# Shaping a nanobody against a PqqD family chaperone

The target is an HPr-rel-A system PqqD family peptide chaperone from Hydrogenophaga: MTLAPGDPFAWVCRRTQALYLRRWPDGGVVYDAADGSLSAISPVAAELIERLLDGRPADAESLARHLLQAPPEAEDVEGVRQHLAQFEHMGFIERVSA

The starting binder is a nanobody (VHH): EVQLVESGGGLVQPGGSLTLSCAASGFTFRSYDMAWYRQAPGKKRELVAGIYIIGYTNYADSVKGRFTISRDNAKNSVYLQMNSLRAEDTAVYYCAARNLFRFFYPPPDYWGQGTLVTVSS

A model of the two together, with the target as the first chain:
């Protein structure tokens, strides 16, 4: 899905009791208790899902700022949006109006 | 054109020290995780050290406490400080880059040509 710059969406994980993250510095694994699946993910993906597993909504720009510890550029925000779209496709998170 | 150019390899005695450097060009350096791999003759290429998002690092068990990875985004460079070198550290060392925003755990996107480190009496 392609979204315009300044995407008004936030994302939230409503499945915090069903998803289990184990991480290390170079990545992580998410176990989905609903279907027993294991997904090996990158460090960025691991950081993003860990942040969302608190159940609080977050938008792509705020997540990119967290990841980079600096003001993000448009390319960084778009990379985060692509991660969020993938998590949504996997059924881990969902969009909400910001 | 993407380039990763390693330097600093050479011959060193056991117990010695060496600093490897990798100069990167052709991509937005700050958007990539950086790592050093090594390959000894007849062995598989193995991860030595990586430097990742928000400054996280990891090291192969065999080098922990002896090697330190660092990066300088202003100079588009990543470094590997190798101390207390041993004969088993003899290998070709490769600089590698992986786009920070890869979702699944993928292999690196780019590799350098390698620099030889020989630890011998």
């Amino acid at each position: 899905m392609t979204l315009a710059p300044g995407d008004p969406f936030a994302w939230v994980c409503r499945r915090t009791q069903a998803l289990y993250l184990r991480r290390w510095p170079d990545g992580g694994v998410v176990y989905d208790a609903a279907d027993g699946s294991l997904s090996a993910i990158s460090p960025v993906a691991a950081e993003l899902i860990e942040r969302l597993l608190d159940g609080r909504p977050a938008d792509a720009e705020s997540l990119a700022r967290h990841l980079l510890q600096a003001p993000p550029e448009a390319e960084d925000v778009e990379g985060v949006r692509q991660h969020l779209a993938q998590f949504e496709h996997m059924g881990f998170i969902e969009r909400v109006s910001a | 054109e993407v380039q990763l150019v390693e330097s600093g390899g050479g011959l060193v005695q056991p117990g010695g020290s060496l600093t490897l450097s990798c100069a990167a060009s052709g991509f937005t350096f700050r958007s990539y995780d950086m790592a050093w791999y090594r390959q000894a003759p007849g062995k598989k290429r193995e991860l030595v050290a990586g430097i990742y998002i928000i400054g996280y690092t990891n090291y192969a068990d065999s080098v922990k406490g002896r090697f330190t990875i660092s990066r300088d985004n202003a100079k588009n460079s990543v470094y590997l400080q190798m101390n207390s070198l041993r004969a088993e550290d003899t290998a070709v060392y490769y600089c590698a880059a992986r786009n920070l925003f890869r979702f699944f755990y993928p292999p690196p996107d780019y590799w350098g040509q390698g620099t030889l480190v020989t630890v011998s009496s």

The target site includes helical residues P43 to A45, E47, L67, L68 and several from E75 to M90, strand residues R23, A40 and I41, and loop residues P25, D26, S42 and E73. All structures here are computed, and each effect on binding is estimated from them rather than measured.

Each round makes one replacement in the current lead, the best nanobody so far. Numbering runs sequentially along each chain, not by an antibody scheme, and CDR1 to CDR3 are the nanobody's variable loops.

## Round 1: Position 105

Q: What does Y to M at position 105 do? The starting design has no reliable placement on the target, so the contacts of this CDR3 tyrosine are unknown.

A: The ranking is essentially unchanged. With a flexible methionine in place of the ring, the placement remains uncertain, and the starting design stays the current lead.

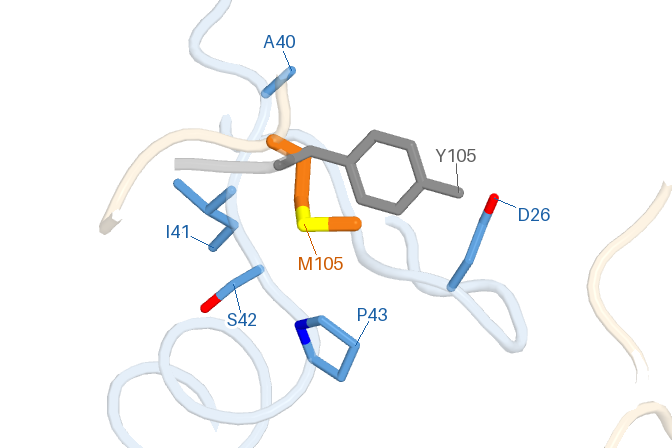
Y to M at position 105, with the old side chain gray, the new one orange, and target residues D26 and A40 to P43 blue. Each close-up shows one of several predicted models, with close polar atoms joined by dashes; the text counts only contacts that most of the models share.

## Round 2: Position 102

Q: How does R to H at position 102 fare? This CDR3 arginine also has no contacts that can be assigned.

A: It ranks about level and is not kept. Trading a long, positive side chain for a mostly neutral ring leaves the complex unresolved.

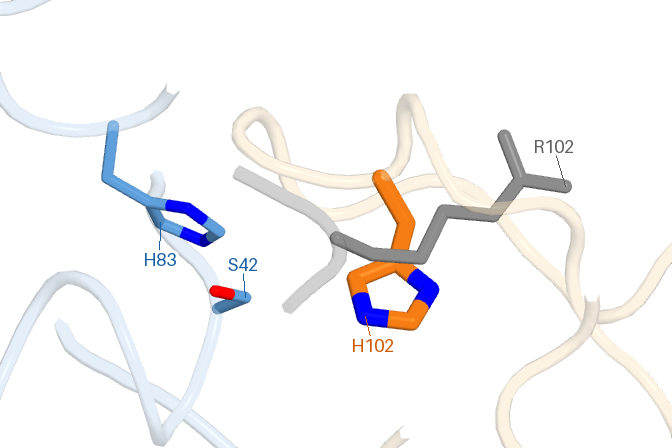
R to H at position 102, beside target S42 and H83.

## Round 3: Position 104

Q: What about F to N at position 104, another CDR3 residue whose partners are unknown?

A: Predicted affinity holds steady, and the current lead stands. The small, polar asparagine yields no clearer placement than the phenylalanine does.

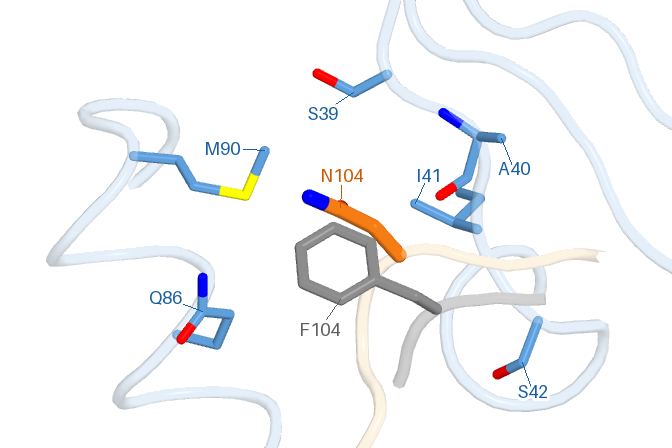
F to N at position 104, with target S39 to S42, Q86 and M90.

## Round 4: Position 101

Q: What follows from F to W at position 101, where the CDR3 phenylalanine likewise has no defined contacts?

A: Predicted affinity increases sharply, and this variant becomes the current lead. The nanobody now has a defined position, with W101 resting against target V44, D76, G79, V80 and H83. Glycine has no side chain, so G79 probably leaves a hollow in the helix surface that the larger indole ring fills better than phenylalanine can.

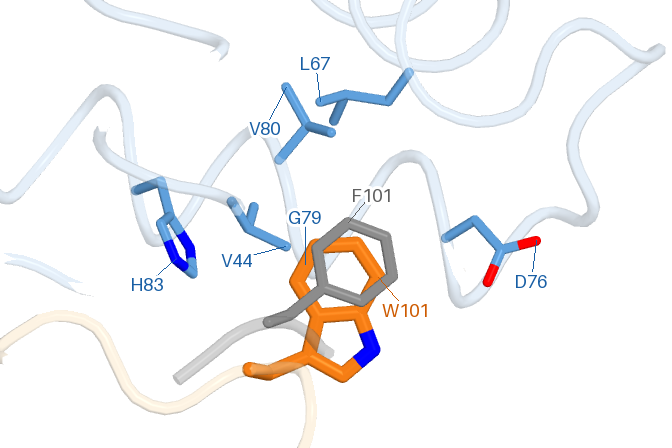
F to W at position 101, among target V44, L67, D76, G79, V80 and H83.

## Round 5: Position 31

Q: In CDR1, S31 makes no consistent contact with the target. What is the effect of S to R at position 31?

A: The replacement is predicted to be tolerated, without a real gain, so serine stays. The arginine forms salt bridges with target E73, E75 and D76. Their attraction may be offset by the cost of stripping water from the charges and restraining a flexible side chain.

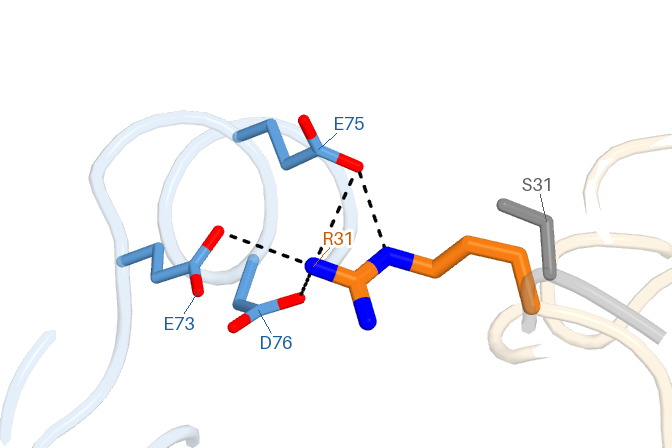
S to R at position 31, with target E73, E75 and D76.

## Round 6: Position 103

Q: In CDR3, F103 nestles among target I41, A45, H83, Q86, F87 and M90, while its backbone hydrogen bonds to S42. What does F to D at position 103 do?

A: The variant ranks far lower and is dropped. It no longer has a reliable placement. A short, charged aspartate is presumably a poor occupant for this largely hydrophobic pocket.

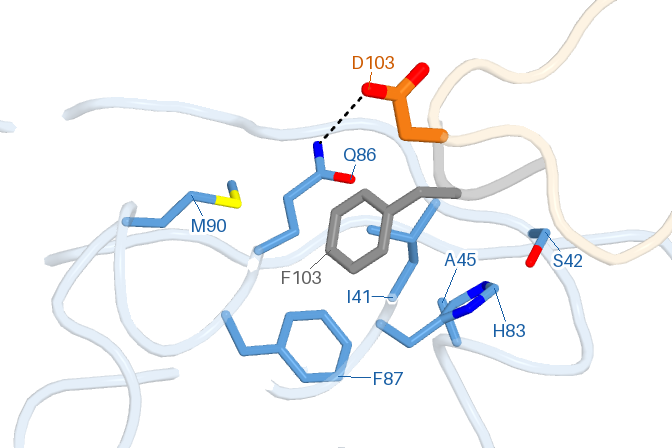
F to D at position 103, with target residues including I41, S42, F87 and M90.

## Round 7: Position 100

Q: L100 in CDR3 leans on target V44. How does L to Y at position 100 compare?

A: Predicted affinity decreases, so leucine remains. The tyrosine only grazes target V44, D76 and H83, suggesting that its long, flat ring cannot settle against the valine as the aliphatic side chain does.

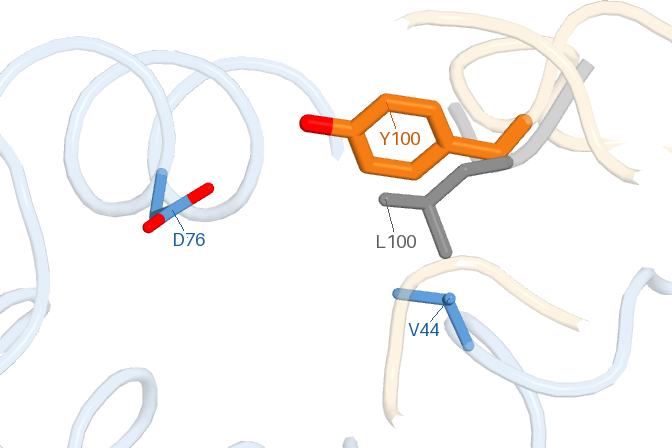
L to Y at position 100, near target V44 and D76.

## Round 8: Position 100

Q: With the same leucine against target V44, what comes of L to I at position 100?

A: This variant ranks far higher and takes over as the current lead. Isoleucine touches the same V44, so the contacts alone do not explain the gain. Its branch point, closer to the backbone, may improve the fit or steady the loop beside W101.

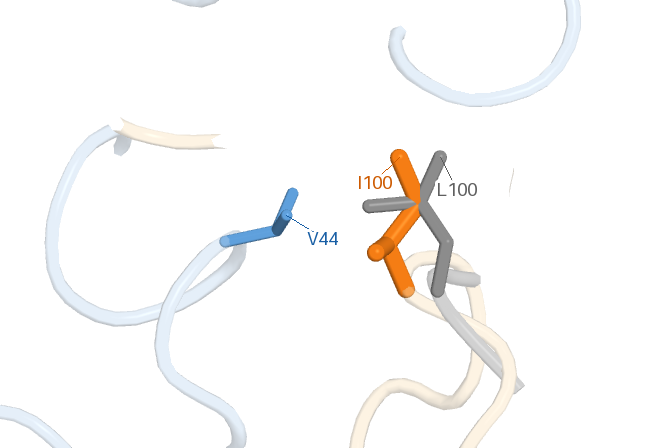
L to I at position 100, next to target V44.

## Round 9: Position 101

Q: The nanobody's W101 now lies against target V44, L67, D76, G79, V80 and H83. What happens with W to H at position 101?

A: It is predicted to be severely damaging, and tryptophan stays. Histidine merely brushes target Q82 in a changed arrangement, where binder R30 pairs with target E73 and binder I54 meets target V44. The smaller, more polar ring probably cannot anchor the loop between the helices.

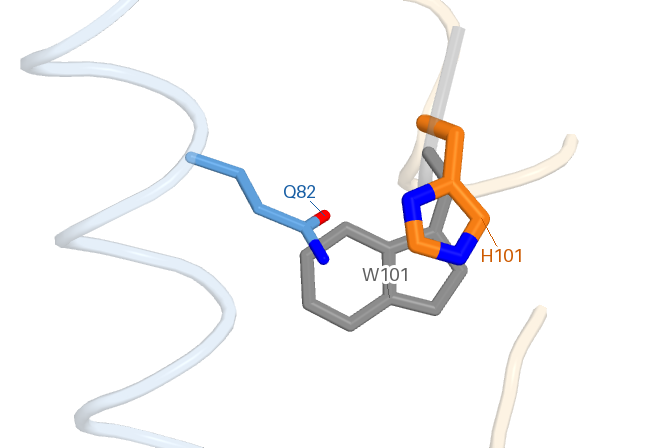
W to H at position 101 with target Q82, the old binder overlaid on the new pose.

## Round 10: Position 54

Q: I54 in CDR2 sits against target P43 and L67. Where does I to E at position 54 rank?

A: It ranks far lower, leaving the current lead in place. Glutamate keeps only a faint contact with L67, and a new hydrogen bond from binder R98 to the backbone of target D26 does not compensate. The likely cost is exchanging hydrophobic packing for a charge beside a nonpolar patch.

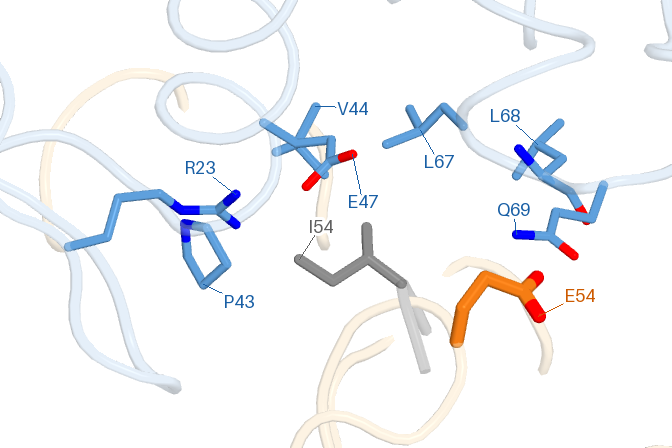
I to E at position 54, with target residues including P43, V44, E47 and L67.

## Round 11: Position 30

Q: R30 in CDR1 forms a salt bridge with target D76. What does R to Y at position 30 change?

A: Predicted affinity decreases, and arginine is retained. Tyrosine loses the salt bridge and just skims target E75. This acidic stretch appears to suit a positive side chain at position 30 better than a neutral ring.

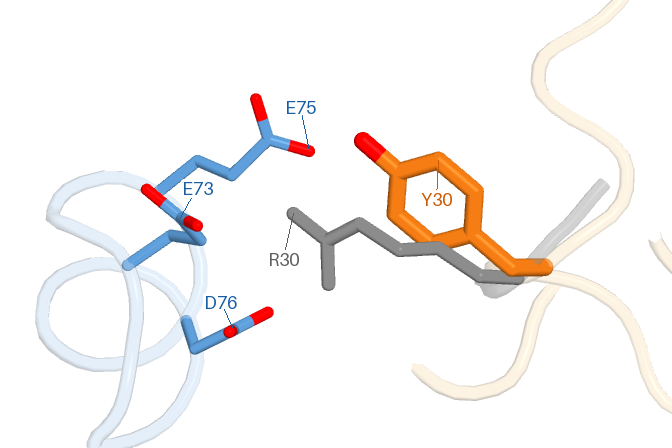
R to Y at position 30, with target E73, E75 and D76.

## Round 12: Position 106

Q: P106 in CDR3 has no lasting contact with the target. How does P to S at position 106 fare?

A: The replacement is predicted to be advantageous and joins the current lead. Serine makes no lasting contact either, but binder I54 now also reaches target V44. The effect is probably indirect: releasing proline's backbone constraint may let the nanobody seat itself better.

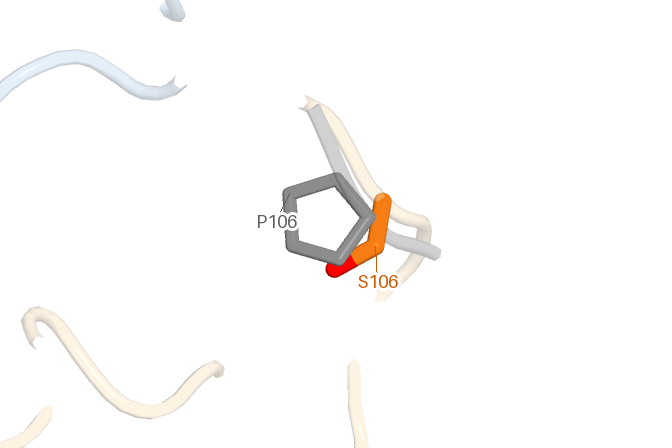
P to S at position 106, with no target residue close enough to draw.

## Round 13: Position 103

Q: Binder F103 still occupies the pocket of target I41, A45, H83, Q86, F87 and M90, with its backbone bonded to S42. What about F to S at position 103?

A: Predicted affinity decreases steeply, so phenylalanine stays. As with aspartate, the complex becomes uncertain. Since serine is neutral, loss of the large hydrophobic ring is a likelier shared cause than charge.

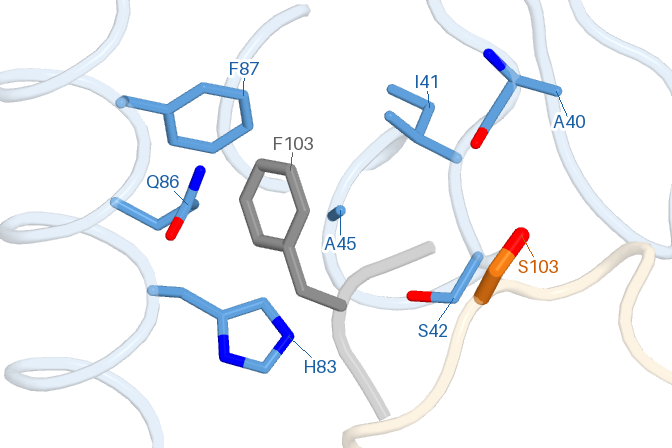
F to S at position 103, overlaid on the earlier design's pose, with target residues including I41, S42, H83 and F87.

## Round 14: Position 54

Q: Binder I54 now contacts target P43, V44 and L67. What does I to E at position 54 do in this updated lead?

A: The variant ranks lower and is set aside. Glutamate ends up close to target E47, where the like charges probably repel. Binder I53 picks up contacts with target V44 and L67, which may be why the penalty is milder than in round 10.

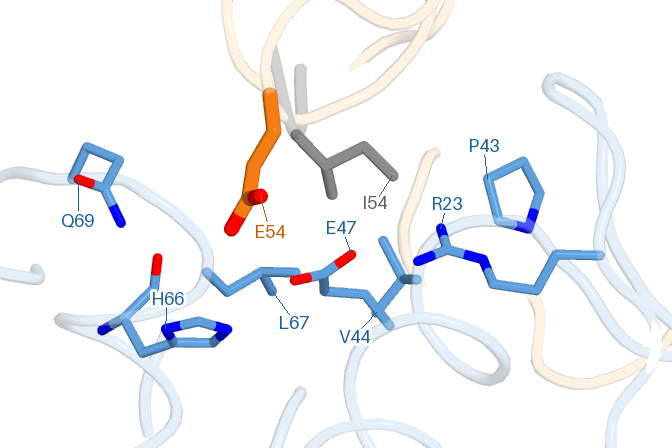
I to E at position 54, among target residues including P43, V44, E47 and L67.

## Round 15: Position 28

Q: T28 in CDR1 has no regular partner on the target. What results from T to N at position 28?

A: The ranking hardly moves, and threonine is kept. Asparagine adds a hydrogen bond to target E75, but that bond may be worth little more than the ones both groups could make with water.

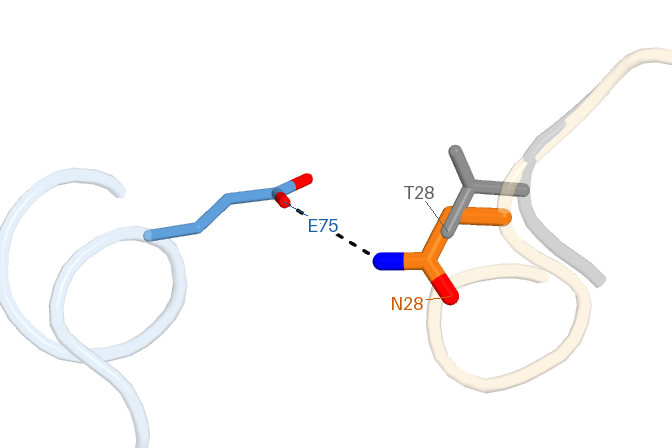
T to N at position 28, beside target E75.

## Round 16: Position 105

Q: In the current lead, Y105 lies along target D26, A40 and I41 and shares a backbone hydrogen bond with A40. How does Y to P at position 105 compare?

A: It is predicted to be tolerated, ranking about level, and the current lead is unchanged. Proline still touches A40 and I41 but loses the D26 contact and the hydrogen bond. Either those add little, or proline's rigidity may make up for them.

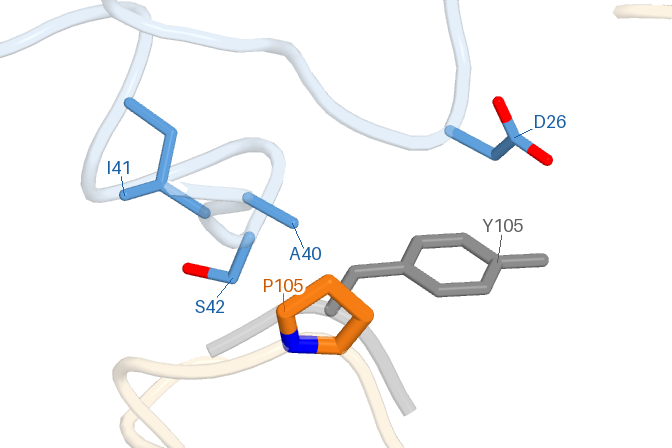
Y to P at position 105, with target D26, A40, I41 and S42.

## Round 17: Position 58

Q: N58 in CDR2 rests on target P25. What is the effect of N to F at position 58?

A: This replacement is predicted to be damaging and is not carried forward. Phenylalanine also touches P25, but binder Y56 loses its contact with target R23. The bulkier ring may disturb its neighbor without adding anything useful.

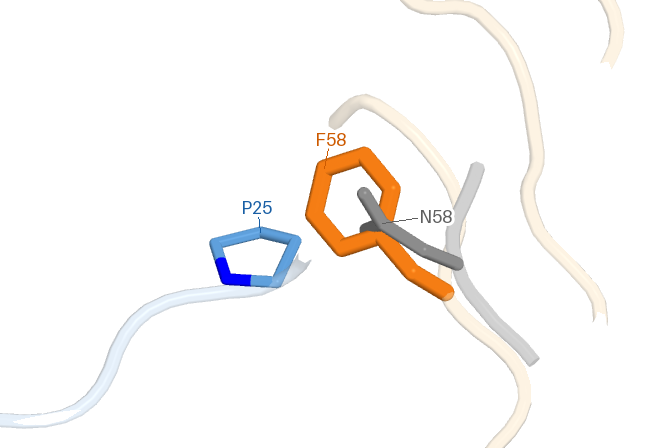
N to F at position 58, next to target P25.

## Round 18: Position 103

Q: What does F to P at position 103 do, given the phenylalanine's contacts with target I41, A45, H83, Q86, F87 and M90 and its backbone bonds to S42?

A: The variant ranks far lower, and the current lead holds. Proline makes no sustained target contact, although binder I54 gains one with target E47. Proline lacks both the aromatic ring and a backbone NH, so it probably undermines packing and hydrogen bonding together.

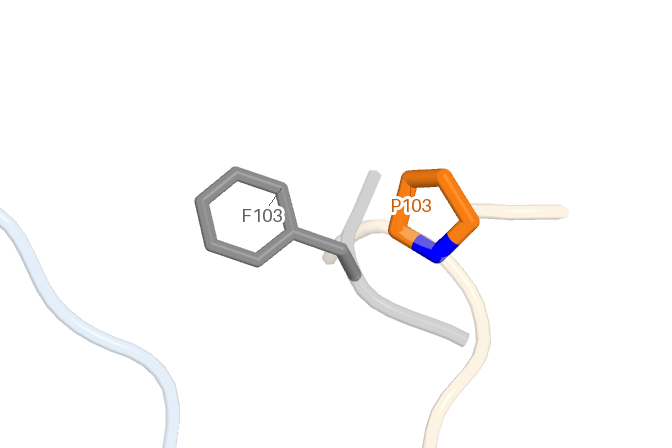
F to P at position 103, the old binder overlaid on the new pose, with no target residue close enough to draw.

## What this target wants

The best design overall comes from round 12 and ranks far higher than the start, with a confidently predicted interface. It carries L to I at position 100, F to W at position 101 and P to S at position 106.

Its sequence is: EVQLVESGGGLVQPGGSLTLSCAASGFTFRSYDMAWYRQAPGKKRELVAGIYIIGYTNYADSVKGRFTISRDNAKNSVYLQMNSLRAEDTAVYYCAARNIWRFFYSPPDYWGQGTLVTVSS

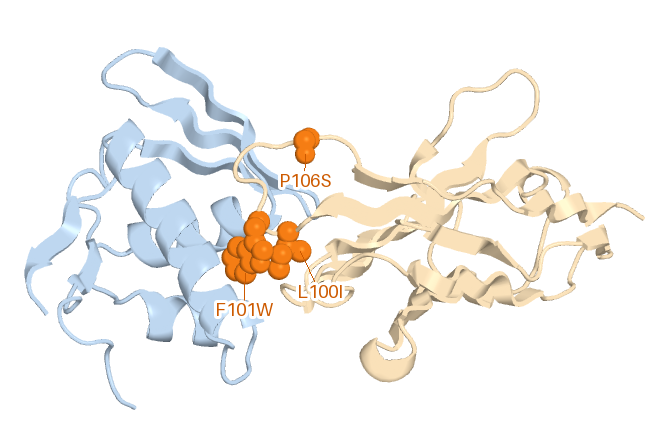
The whole final complex, with the target pale blue, the binder pale orange and side chains that differ from the start as orange spheres.

The predictions favor a hydrophobic core in CDR3, where shape matters. Isoleucine at position 100 suits target V44 better than leucine or tyrosine. Tryptophan at 101 covers the helical surface around target G79, where phenylalanine and histidine rank far lower. Phenylalanine at 103 fills the pocket by target I41, F87 and M90 while its backbone pairs with S42. Nearby, serine is preferred to proline at binder position 106, and 105 accepts tyrosine or proline.

Around that core, the models favor a nonpolar I54 against target P43, V44 and L67, a positive R30 facing target E75 and D76, and a compact N58 by target P25. Extra polar contacts from binder positions 28 and 31 bring no predicted gain. The replacements to avoid are those that shrink the aromatic anchors at 101 and 103, put an aromatic ring at 58 or 100, remove the positive charge at 30, or introduce a negative one at 54.